# Substitutions in a nanobody against a bacterial lysozyme inhibitor domain

The starting design is a nanobody modeled against the strands and loops of a bacterial C-type lysozyme inhibitor domain-containing protein. All structures and binding outcomes here are computed, and none has been tested experimentally.

Target: MKKFLVSSLAAFAAVAMLSGCHAHKSESANKAQITKSEAEVIKFTGVNDPKYVVRLSSTDKFNTAVLEDSKGHKINLKNAVTASGVRLANDDIGTEITFKRGEGILNLAKGGEDIFLRYDE

Starting nanobody: QVQLVEYGGGSVQAGGYLRLSCVASGSSSTFYLMGWYRQAPGKERELVASINFFRDTEYADSVKGRFTISRDNAKNTVYLQMNSLKPEDTAVYYCAAQPSRRNPGYYWGQGTQVTVSS

Computed backbone of the complex, before any changes:
């Protein structure tokens, strides 16, 4: 599984740099930044089209994720029930991806074709 | 236009083994589900084993522990290792492939005879 670190420094406009808040607020902000600064990214390629690329990123261990592909799709997904592996779906438009053991299957829309993918574990 | 070709059928004595293979070719080289069915004279065709793209497997109760299904996604090939064969395993064995989990329908091979004698 290929992972990219994404540092997300939340704007703490309410952080008073003067005094009094630094220990507790700084530690909470550092925890929040550390917790939210790393994104897990999985890069998939098409089994039948090696130029087709899908990037799946998450900051919450794939409870939610963003799917972006090399054809311009950008789709928010949520974890979904599956018997095996990881399944993420957008129930509004019918997008789903299931992946396990270096293999993946993506459907971009309800009734759409299976897009067979692979990734490095 | 998908074609499935089975290999490895034949005759063996009870307790013996055979390995079947099925090679898929056609416009699409990737299938969601591949598997083996069998049909003995006077009986309905029944599932023996199936394996999906993620290599999750399913077996008929009558073959669990004796048969092992596997697949090579790069070669579009599915295999059935058949151990501890019994006369009851005598049948024509058919390869089947389902291209998509969302669209029902199977492609079928021509079948290969397996005969297990006592």
């Amino acid at each position: 599984m290929k992972k990219f670190l994404v540092s997300s420094l939340a704007a703490f406009a309410a952080v008073a740099m003067l005094s009094g808040c630094h220990a507790h607020k700084s530690e909470s902000a550092n925890k929040a930044q550390i917790t939210k600064s790393e994104a897990e990214v999985i890069k998939f390629t098409g089994v039948n089209d090696p130029k087709y690329v899908v990037r799946l990123s998450s900051t919450d261990k794939f409870n939610t994720a963003v799917l972006e592909d090399s054809k311009g799709h950008k789709i928010n997904l949520k974890n979904a029930v599956t018997a095996s592996g990881v399944r993420l779906a957008n129930d509004d438009i019918g997008t789903e991806i299931t992946f396990k053991r270096g293999e993946g299957i993506l459907n971009l829309a309800k009734g759409g074709e299976d897009i067979f993918l692979r990734y490095d574990e | 236009q998908v074609q499935l070709v089975e290999y490895g059928g034949g005759s063996v004595q009870a307790g013996g083994y055979l390995r079947l293979s099925c090679v898929a070719s056609g416009s699409s080289s990737t299938f969601y589900l591949m598997g083996w069915y069998r049909q003995a004279p006077g009986k309905e065709r029944e599932l023996v084993a199936s394996i999906n793209f993620f290599r999750d497997t399913e077996y008929a109760d009558s073959v669990k522990g004796r048969f092992t299904i596997s697949r090579d996604n790069a070669k579009n090939t599915v295999y059935l290792q058949m151990n501890s064969l019994k006369p009851e395993d005598t049948a024509v064995y058919y390869c089947a492939a389902q291209p998509s989990r969302r669209n029902p329908g199977y492609y079928w091979g021509q079948g290969t005879q397996v005969t297990v004698s006592s």

Numbering is sequential along each chain and follows no antibody scheme.

In CDR1, Thr30 hydrogen-bonds to target Asn48 and rests on Phe116, while Tyr32 meets target Ile105. In CDR2, Phe53 covers target Glu103, Ile105 and Phe116, and Phe54 lies across target Thr98 to Lys100 and Glu103 to Ile105. Binder Arg55 forms a salt bridge with target Glu103, as binder Asp56 does with target Lys100 and Arg101. In CDR3, Arg101 and Arg102 both reach target Glu96 and Asn107.

Each round applies substitutions, named by nanobody position, to the parent sequence, meaning the best design so far.

## Round 1

Thr30Ser/Arg101Ser outperforms the starting design in silico. Binder Ser30 keeps the contact with target Phe116 and bonds to Asn48 through its backbone. At binder position 101, losing arginine removes a salt bridge to target Glu96, hydrogen bonds to Thr98 and Asn107, and contact with Ile105. The serine keeps the backbone bond to target Asp114 and adds a side-chain bond, while binder Ser100 loses its own.

A short hydroxyl may fit here with less strain than a long, charged chain, though neither substitution is tested alone. The variant becomes the parent sequence.

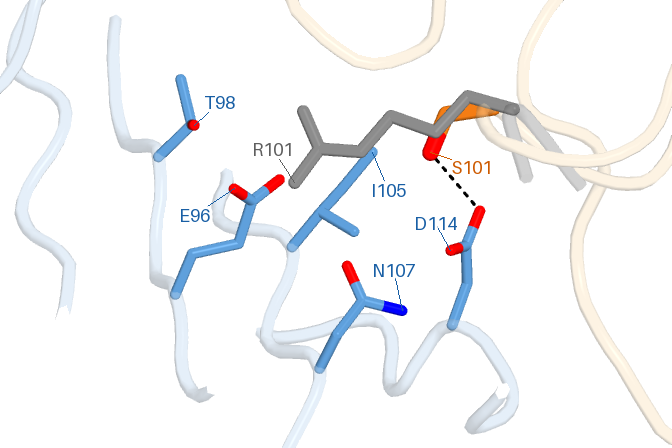
Arg101Ser beside target Glu96, Asn107 and Asp114, with the old side chain gray, the new one orange and target residues blue. Only one of the repeated predictions is pictured each time, with dashes for its possible hydrogen bonds; the discussion ignores those that don't recur across predictions.

## Round 2

Ser28Asn/Ser30Arg/Arg102Gly is much less likely to bind, by the model. Asn28 loses the backbone bond to target Asn48. Arg30 reaches target Val47 and Phe116 but brings its positive charge near Arg118. Gly102 gives up the salt bridge to target Glu96 and the hydrogen bond to Asn107.

The pose shifts, and binder Arg55 and Asp56 lose their links to target Arg101. Repulsion and lost charge pairing may both contribute. The parent sequence stays.

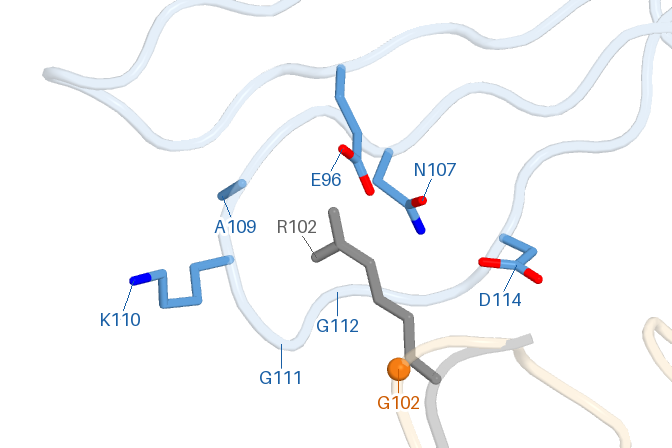
Arg102Gly with target Glu96, Asn107 and Asp114.

## Round 3

For Ser30Gln/Phe54Tyr/Arg55Glu, the predicted effect is strongly negative. The model finds no reliable binding arrangement, so explanations rest on the parent's contacts. Glu55 would put an acid beside target Glu103, where arginine supplied a salt bridge. Tyr54 adds a hydroxyl to a closely surrounded ring, and Gln30 lengthens the side chain by target Phe116. None is kept.

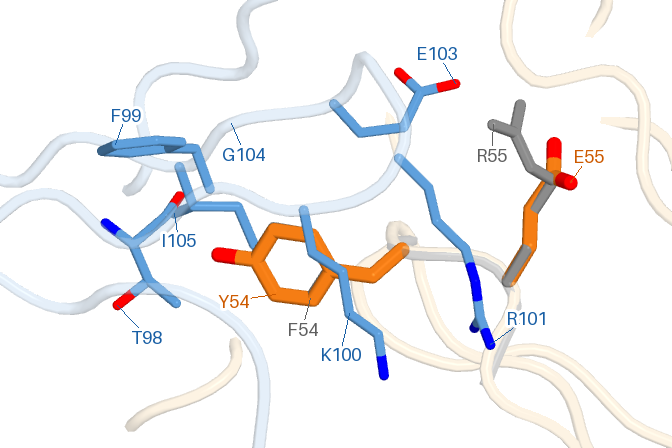
Phe54Tyr/Arg55Glu overlaid on the parent's pose, near target Lys100, Arg101 and Glu103.

## Round 4

Ser29Trp/Tyr32Phe/Asp56Glu is expected to hurt badly. No dependable pose emerges. Tryptophan adds bulk where serine only grazed target Asn48 and Phe116, and Phe32 removes a hydroxyl from the ring beside target Ile105. Glu56 keeps its charge, but the extra length could misalign the bonds aspartate made to target Ser84, Lys100 and Arg101. The cause is unresolved, and the variant is dropped.

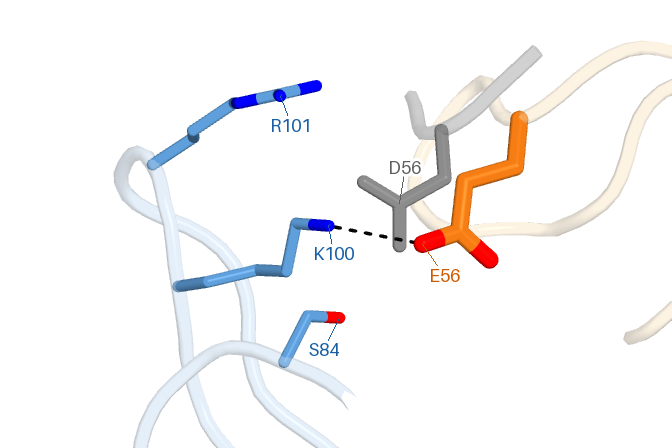
Asp56Glu with target Ser84, Lys100 and Arg101.

## Round 5

Ser100Gln/Gly105Tyr/Tyr106Leu is more likely to bind, by the model. Binder Ser100 only brushed target Asp114, whereas the longer glutamine lies against Glu113 and Asp114 and hydrogen-bonds to the latter's backbone. A neutral amide plausibly suits this acidic loop, offering a donor without charge repulsion.

Binder positions 105 and 106 make no lasting target contact before or after, though they could influence CDR3's shape. Binder Ser28 loses its backbone bond to target Asn48. All three substitutions carry forward.

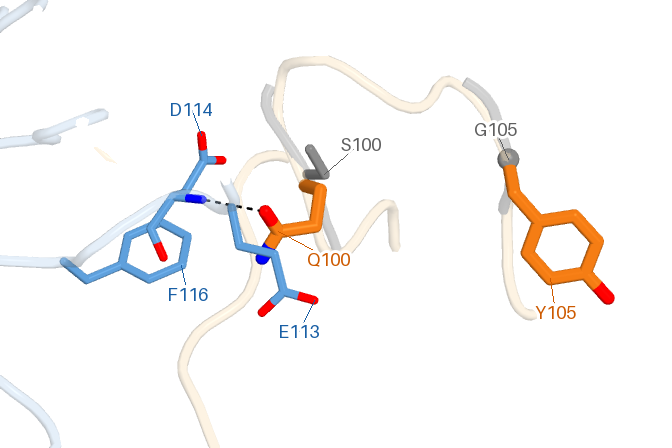
Ser100Gln/Gly105Tyr with target Glu113, Asp114 and Phe116.

## Round 6

Ser28Arg/Ser29Val/Phe54Gly underperforms by a wide margin in silico. The model cannot place the nanobody with confidence. The replaced serines sat at the fringe, near target Asn48, but Phe54 spanned the target strands carrying Thr98 and Ile105. Removing that ring probably leaves a large gap, although the CDR1 changes may also matter. The round 5 design remains the parent sequence.

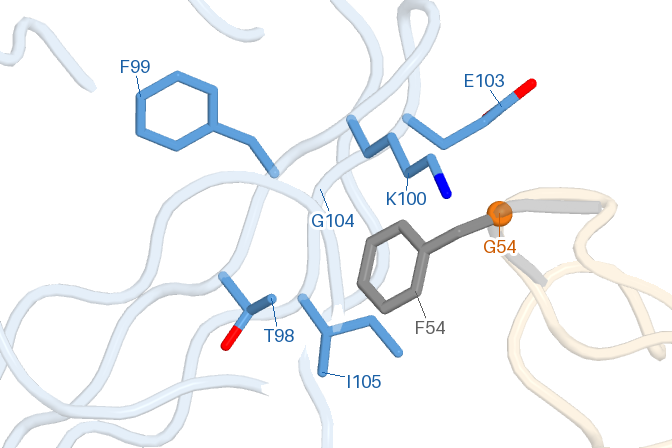
Phe54Gly overlaid on the parent's pose, against target Thr98, Lys100, Glu103 and Ile105.

## Round 7

The predicted effect of Ser30Arg/Phe54Gly/Arg102Phe is sharply negative. The pose is again uncertain. Besides losing the ring at 54, the binder trades Arg102 for a side chain that cannot form a salt bridge with target Glu96. Arg30 also restores the charge that approached target Arg118 in round 2. Any of these could be costly, and all are discarded.

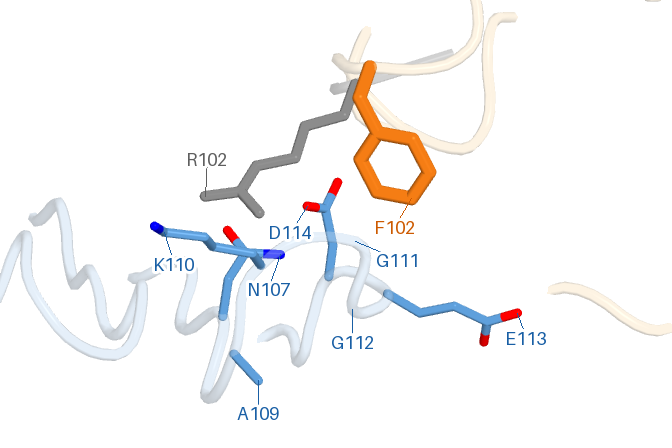
Arg102Phe overlaid on the parent's pose, near target Asn107, Ala109 and Asp114.

## Round 8

Phe31Leu/Phe54Trp/Arg55Ile is expected to hurt substantially. Leu31, like the phenylalanine, only skims target Phe116. Trp54 gains hydrogen bonds to the backbone of target Thr98 and Glu103 but no longer lies against Phe99 or Gly104. Ile55 loses the salt bridge to target Glu103, and binder Asp56 loses its bond to target Ser84.

The new hydrogen bonds apparently cannot offset the disturbance to CDR2. The parent sequence is unchanged.

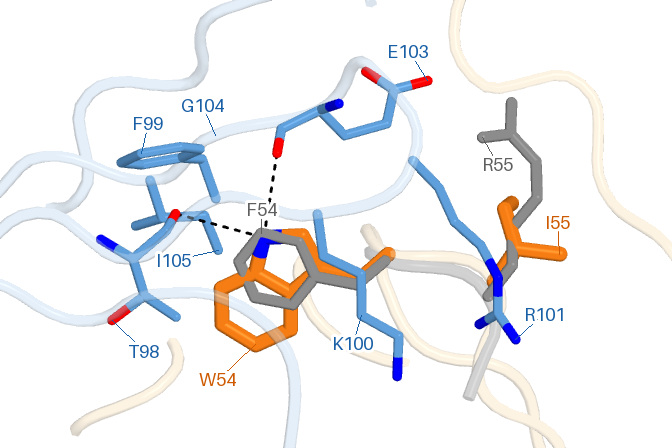
Phe54Trp/Arg55Ile with target Thr98, Lys100, Arg101 and Glu103.

## Round 9

By the model, Phe31Leu/Phe53Tyr/Ser101Ala is far less likely to bind. Leu31 remains peripheral, and Tyr53 meets target Glu103, Ile105 and Phe116 as phenylalanine did. Ala101 keeps the backbone bond to target Asp114 but lacks the hydroxyl for the side-chain bond.

Binder Arg102 gains a bond to the backbone of target Gly94, while binder Phe54 and Asp56 lose theirs to target Arg101. These polar losses may explain the decline. The variant is set aside.

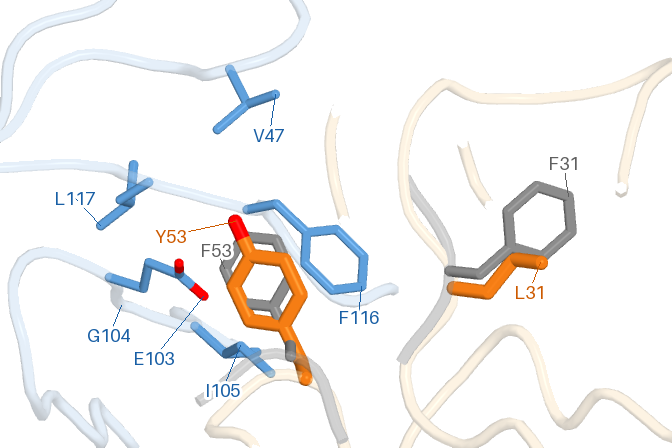
Phe53Tyr/Phe31Leu with target Glu103, Ile105 and Phe116.

## Round 10

Ser30His/Phe53Leu/Gln100Tyr underperforms in silico. His30 adds contact with target Val47, and Leu53 retains phenylalanine's partners. Tyr100 lies against target Asp114 and Phe116, giving up Glu113 and the backbone hydrogen bond.

Binder Arg55 also loses its salt bridge to target Glu103, and Phe54 loses its links to target Arg101 and Gly104. Added surface contact seems a poor exchange for these interactions, and the parent sequence stands.

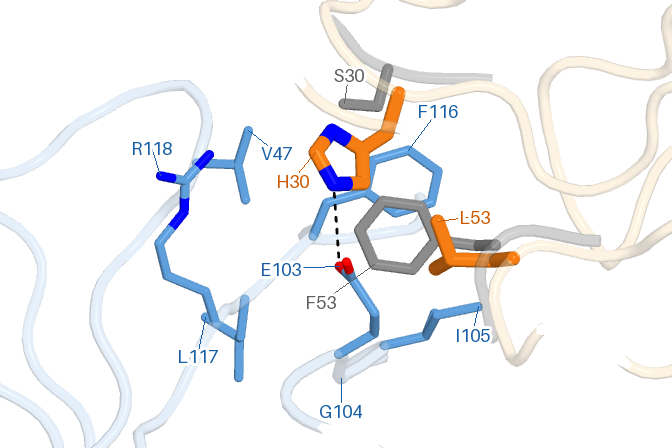
Phe53Leu/Ser30His with target Val47, Glu103, Ile105 and Phe116.

## Round 11

Phe53Leu/Arg55Glu/Arg102Pro has a large negative predicted effect. The model settles on no trustworthy complex. The arginines that paired with target Glu103 and Glu96 are both gone, one replaced by a like charge and the other by backbone-constraining proline. These are likelier causes than Leu53, which was compatible with a defined pose in round 10. Nothing carries forward.

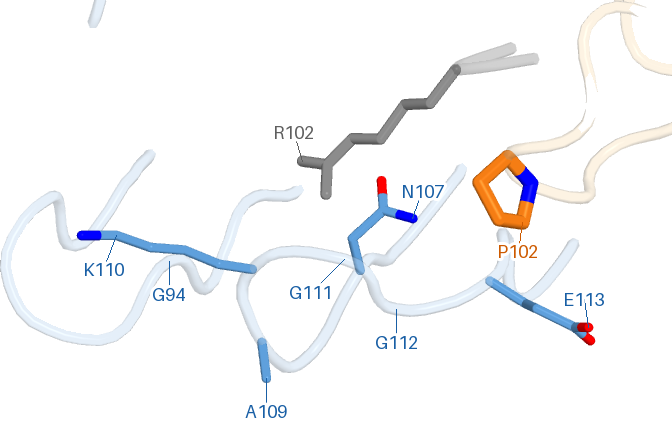
Arg102Pro overlaid on the parent's pose, near target Gly94, Asn107 and Ala109.

## Round 12

Ser28Ala/Phe53Val/Glu58Asn is expected to help. Val53 still reaches target Glu103, Ile105 and Phe116, so this patch does not appear to need an aromatic ring. Ala28 loses a faint contact with target Asn48, and binder position 58 has no steady partner either way.

A compact valine may let neighboring residues seat better, but the contacts do not explain the gain. This variant is the new parent sequence, in which Ser29 and Ser30 both hydrogen-bond to target Asn48.

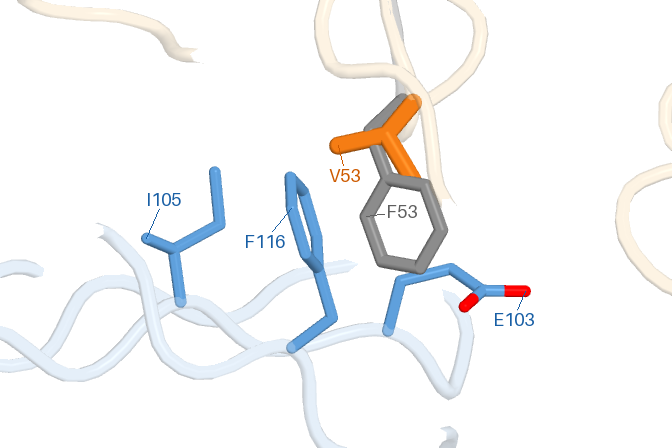
Phe53Val with target Glu103, Ile105 and Phe116, the old binder overlaid on the new pose.

## Round 13

In silico, Ser29His/Tyr32Pro/Tyr105His underperforms heavily. His29 exchanges the hydrogen bond to target Asn48 for contact with Phe116. Pro32 keeps target Phe116 but loses Ile105, and may reshape CDR1. Binder position 105 stays clear of the target.

Binder Arg102 gains bonds to the backbone of target Gly94 and Ala109, seemingly too little to compensate for the CDR1 losses. The variant is not retained.

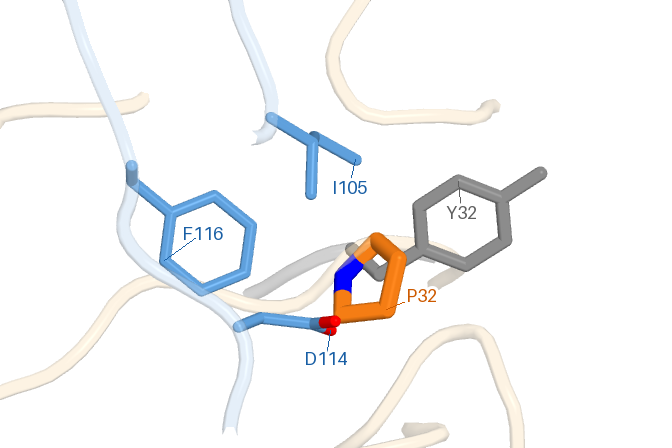
Tyr32Pro with target Ile105, Asp114 and Phe116.

## Round 14

Ser30Arg/Gln100Phe/Tyr105Phe leaves the nanobody much less likely to bind, by the model. No convincing pose is found. Arginine replaces the small serine that bonded to target Asn48, and may again be repelled by Arg118. The Phe100 side chain cannot donate a hydrogen bond to target Asp114. Binder Tyr105 had no stable contact to lose. The round 12 design stays in place.

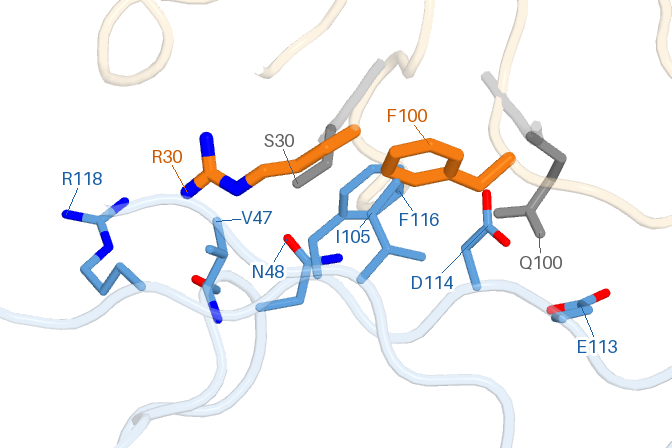
Gln100Phe/Ser30Arg overlaid on the parent's pose, near target Asn48, Asp114, Phe116 and Arg118.

## Round 15

With Ser29Thr/Ser101Tyr/Leu106Val, the predicted effect is markedly negative. Thr29 loses the bond to target Asn48 despite keeping a hydroxyl. Tyr101 holds target Asp114 only through its backbone, and Val106 remains out of contact.

The pose moves, separating binder Gln100 from target Glu113 and binder Arg102 from target Asn107. The bulky tyrosine may displace CDR3. The substitutions are dropped.

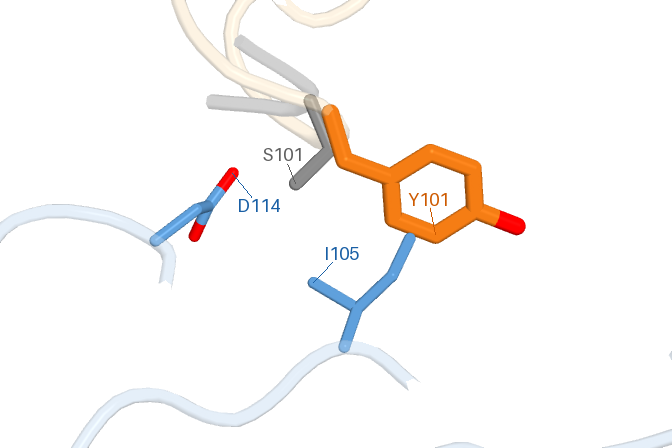
Ser101Tyr with target Ile105 and Asp114.

## Round 16

Val53Ile/Arg102Asp is expected to hurt considerably. Ile53 keeps target Ile105 and Phe116 but loses Glu103. Asp102 loses the Glu96 salt bridge and the Asn107 contact, and only grazes target Gly112. Binder Tyr32 also parts from target Phe116, and binder Gln100 from target Glu113.

Reversing the charge that paired with a glutamate is the likelier cause, though it is not isolated. The parent sequence is kept.

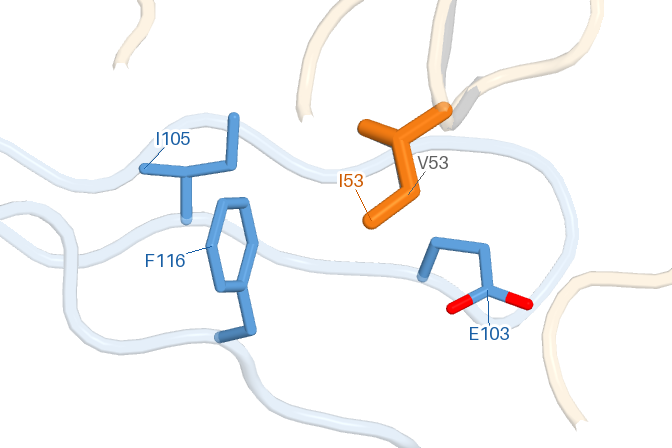
Val53Ile with target Glu103, Ile105 and Phe116.

## The final design

The best design comes from round 12. It carries Ser28Ala/Thr30Ser/Phe53Val/Glu58Asn/Ser100Gln/Arg101Ser/Gly105Tyr/Tyr106Leu and far outperforms the start in silico, with a confidently modeled interface.

Final nanobody: QVQLVEYGGGSVQAGGYLRLSCVASGSASSFYLMGWYRQAPGKERELVASINVFRDTNYADSVKGRFTISRDNAKNTVYLQMNSLKPEDTAVYYCAAQPQSRNPYLYWGQGTQVTVSS

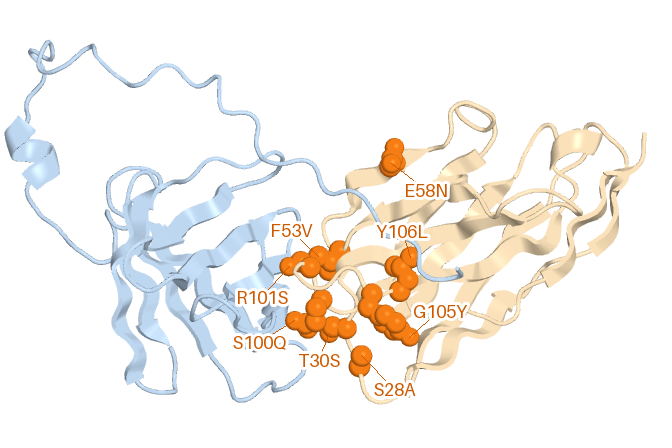
The final complex, with the target pale blue, the binder pale orange and side chains that differ from the start as orange spheres.

## What this target wants

The predictions favor a hydrophobic center bordered by matched charges and short polar groups. Because substitutions came in combinations, each positional preference is an inference.

The favored center has binder Phe54 across the target strands, with compact Val53 and aromatic Tyr32 against target Ile105 and Phe116. Around it, binder Arg55 pairs with target Glu103, binder Asp56 with target Lys100 and Arg101, and binder Arg102 with target Glu96. Framework Asn73, never varied, also hydrogen-bonds to target Glu103.

At the edges, the models favor serines at binder positions 29 and 30 for target Asn48, and Gln100 and Ser101 as neutral hydrogen-bonding partners for target Asp114. Binder positions 28, 58, 105 and 106 make no steady contact in the final design.

The predictions argue against replacing Phe54 or the charged residues at binder positions 55, 56 and 102, and especially against acids facing the target's glutamates. They also disfavor arginine at binder position 30 and bulky rings at 29, 100 and 101. Extra contacts alone are a poor guide, since several variants gain some and are still predicted to bind less well.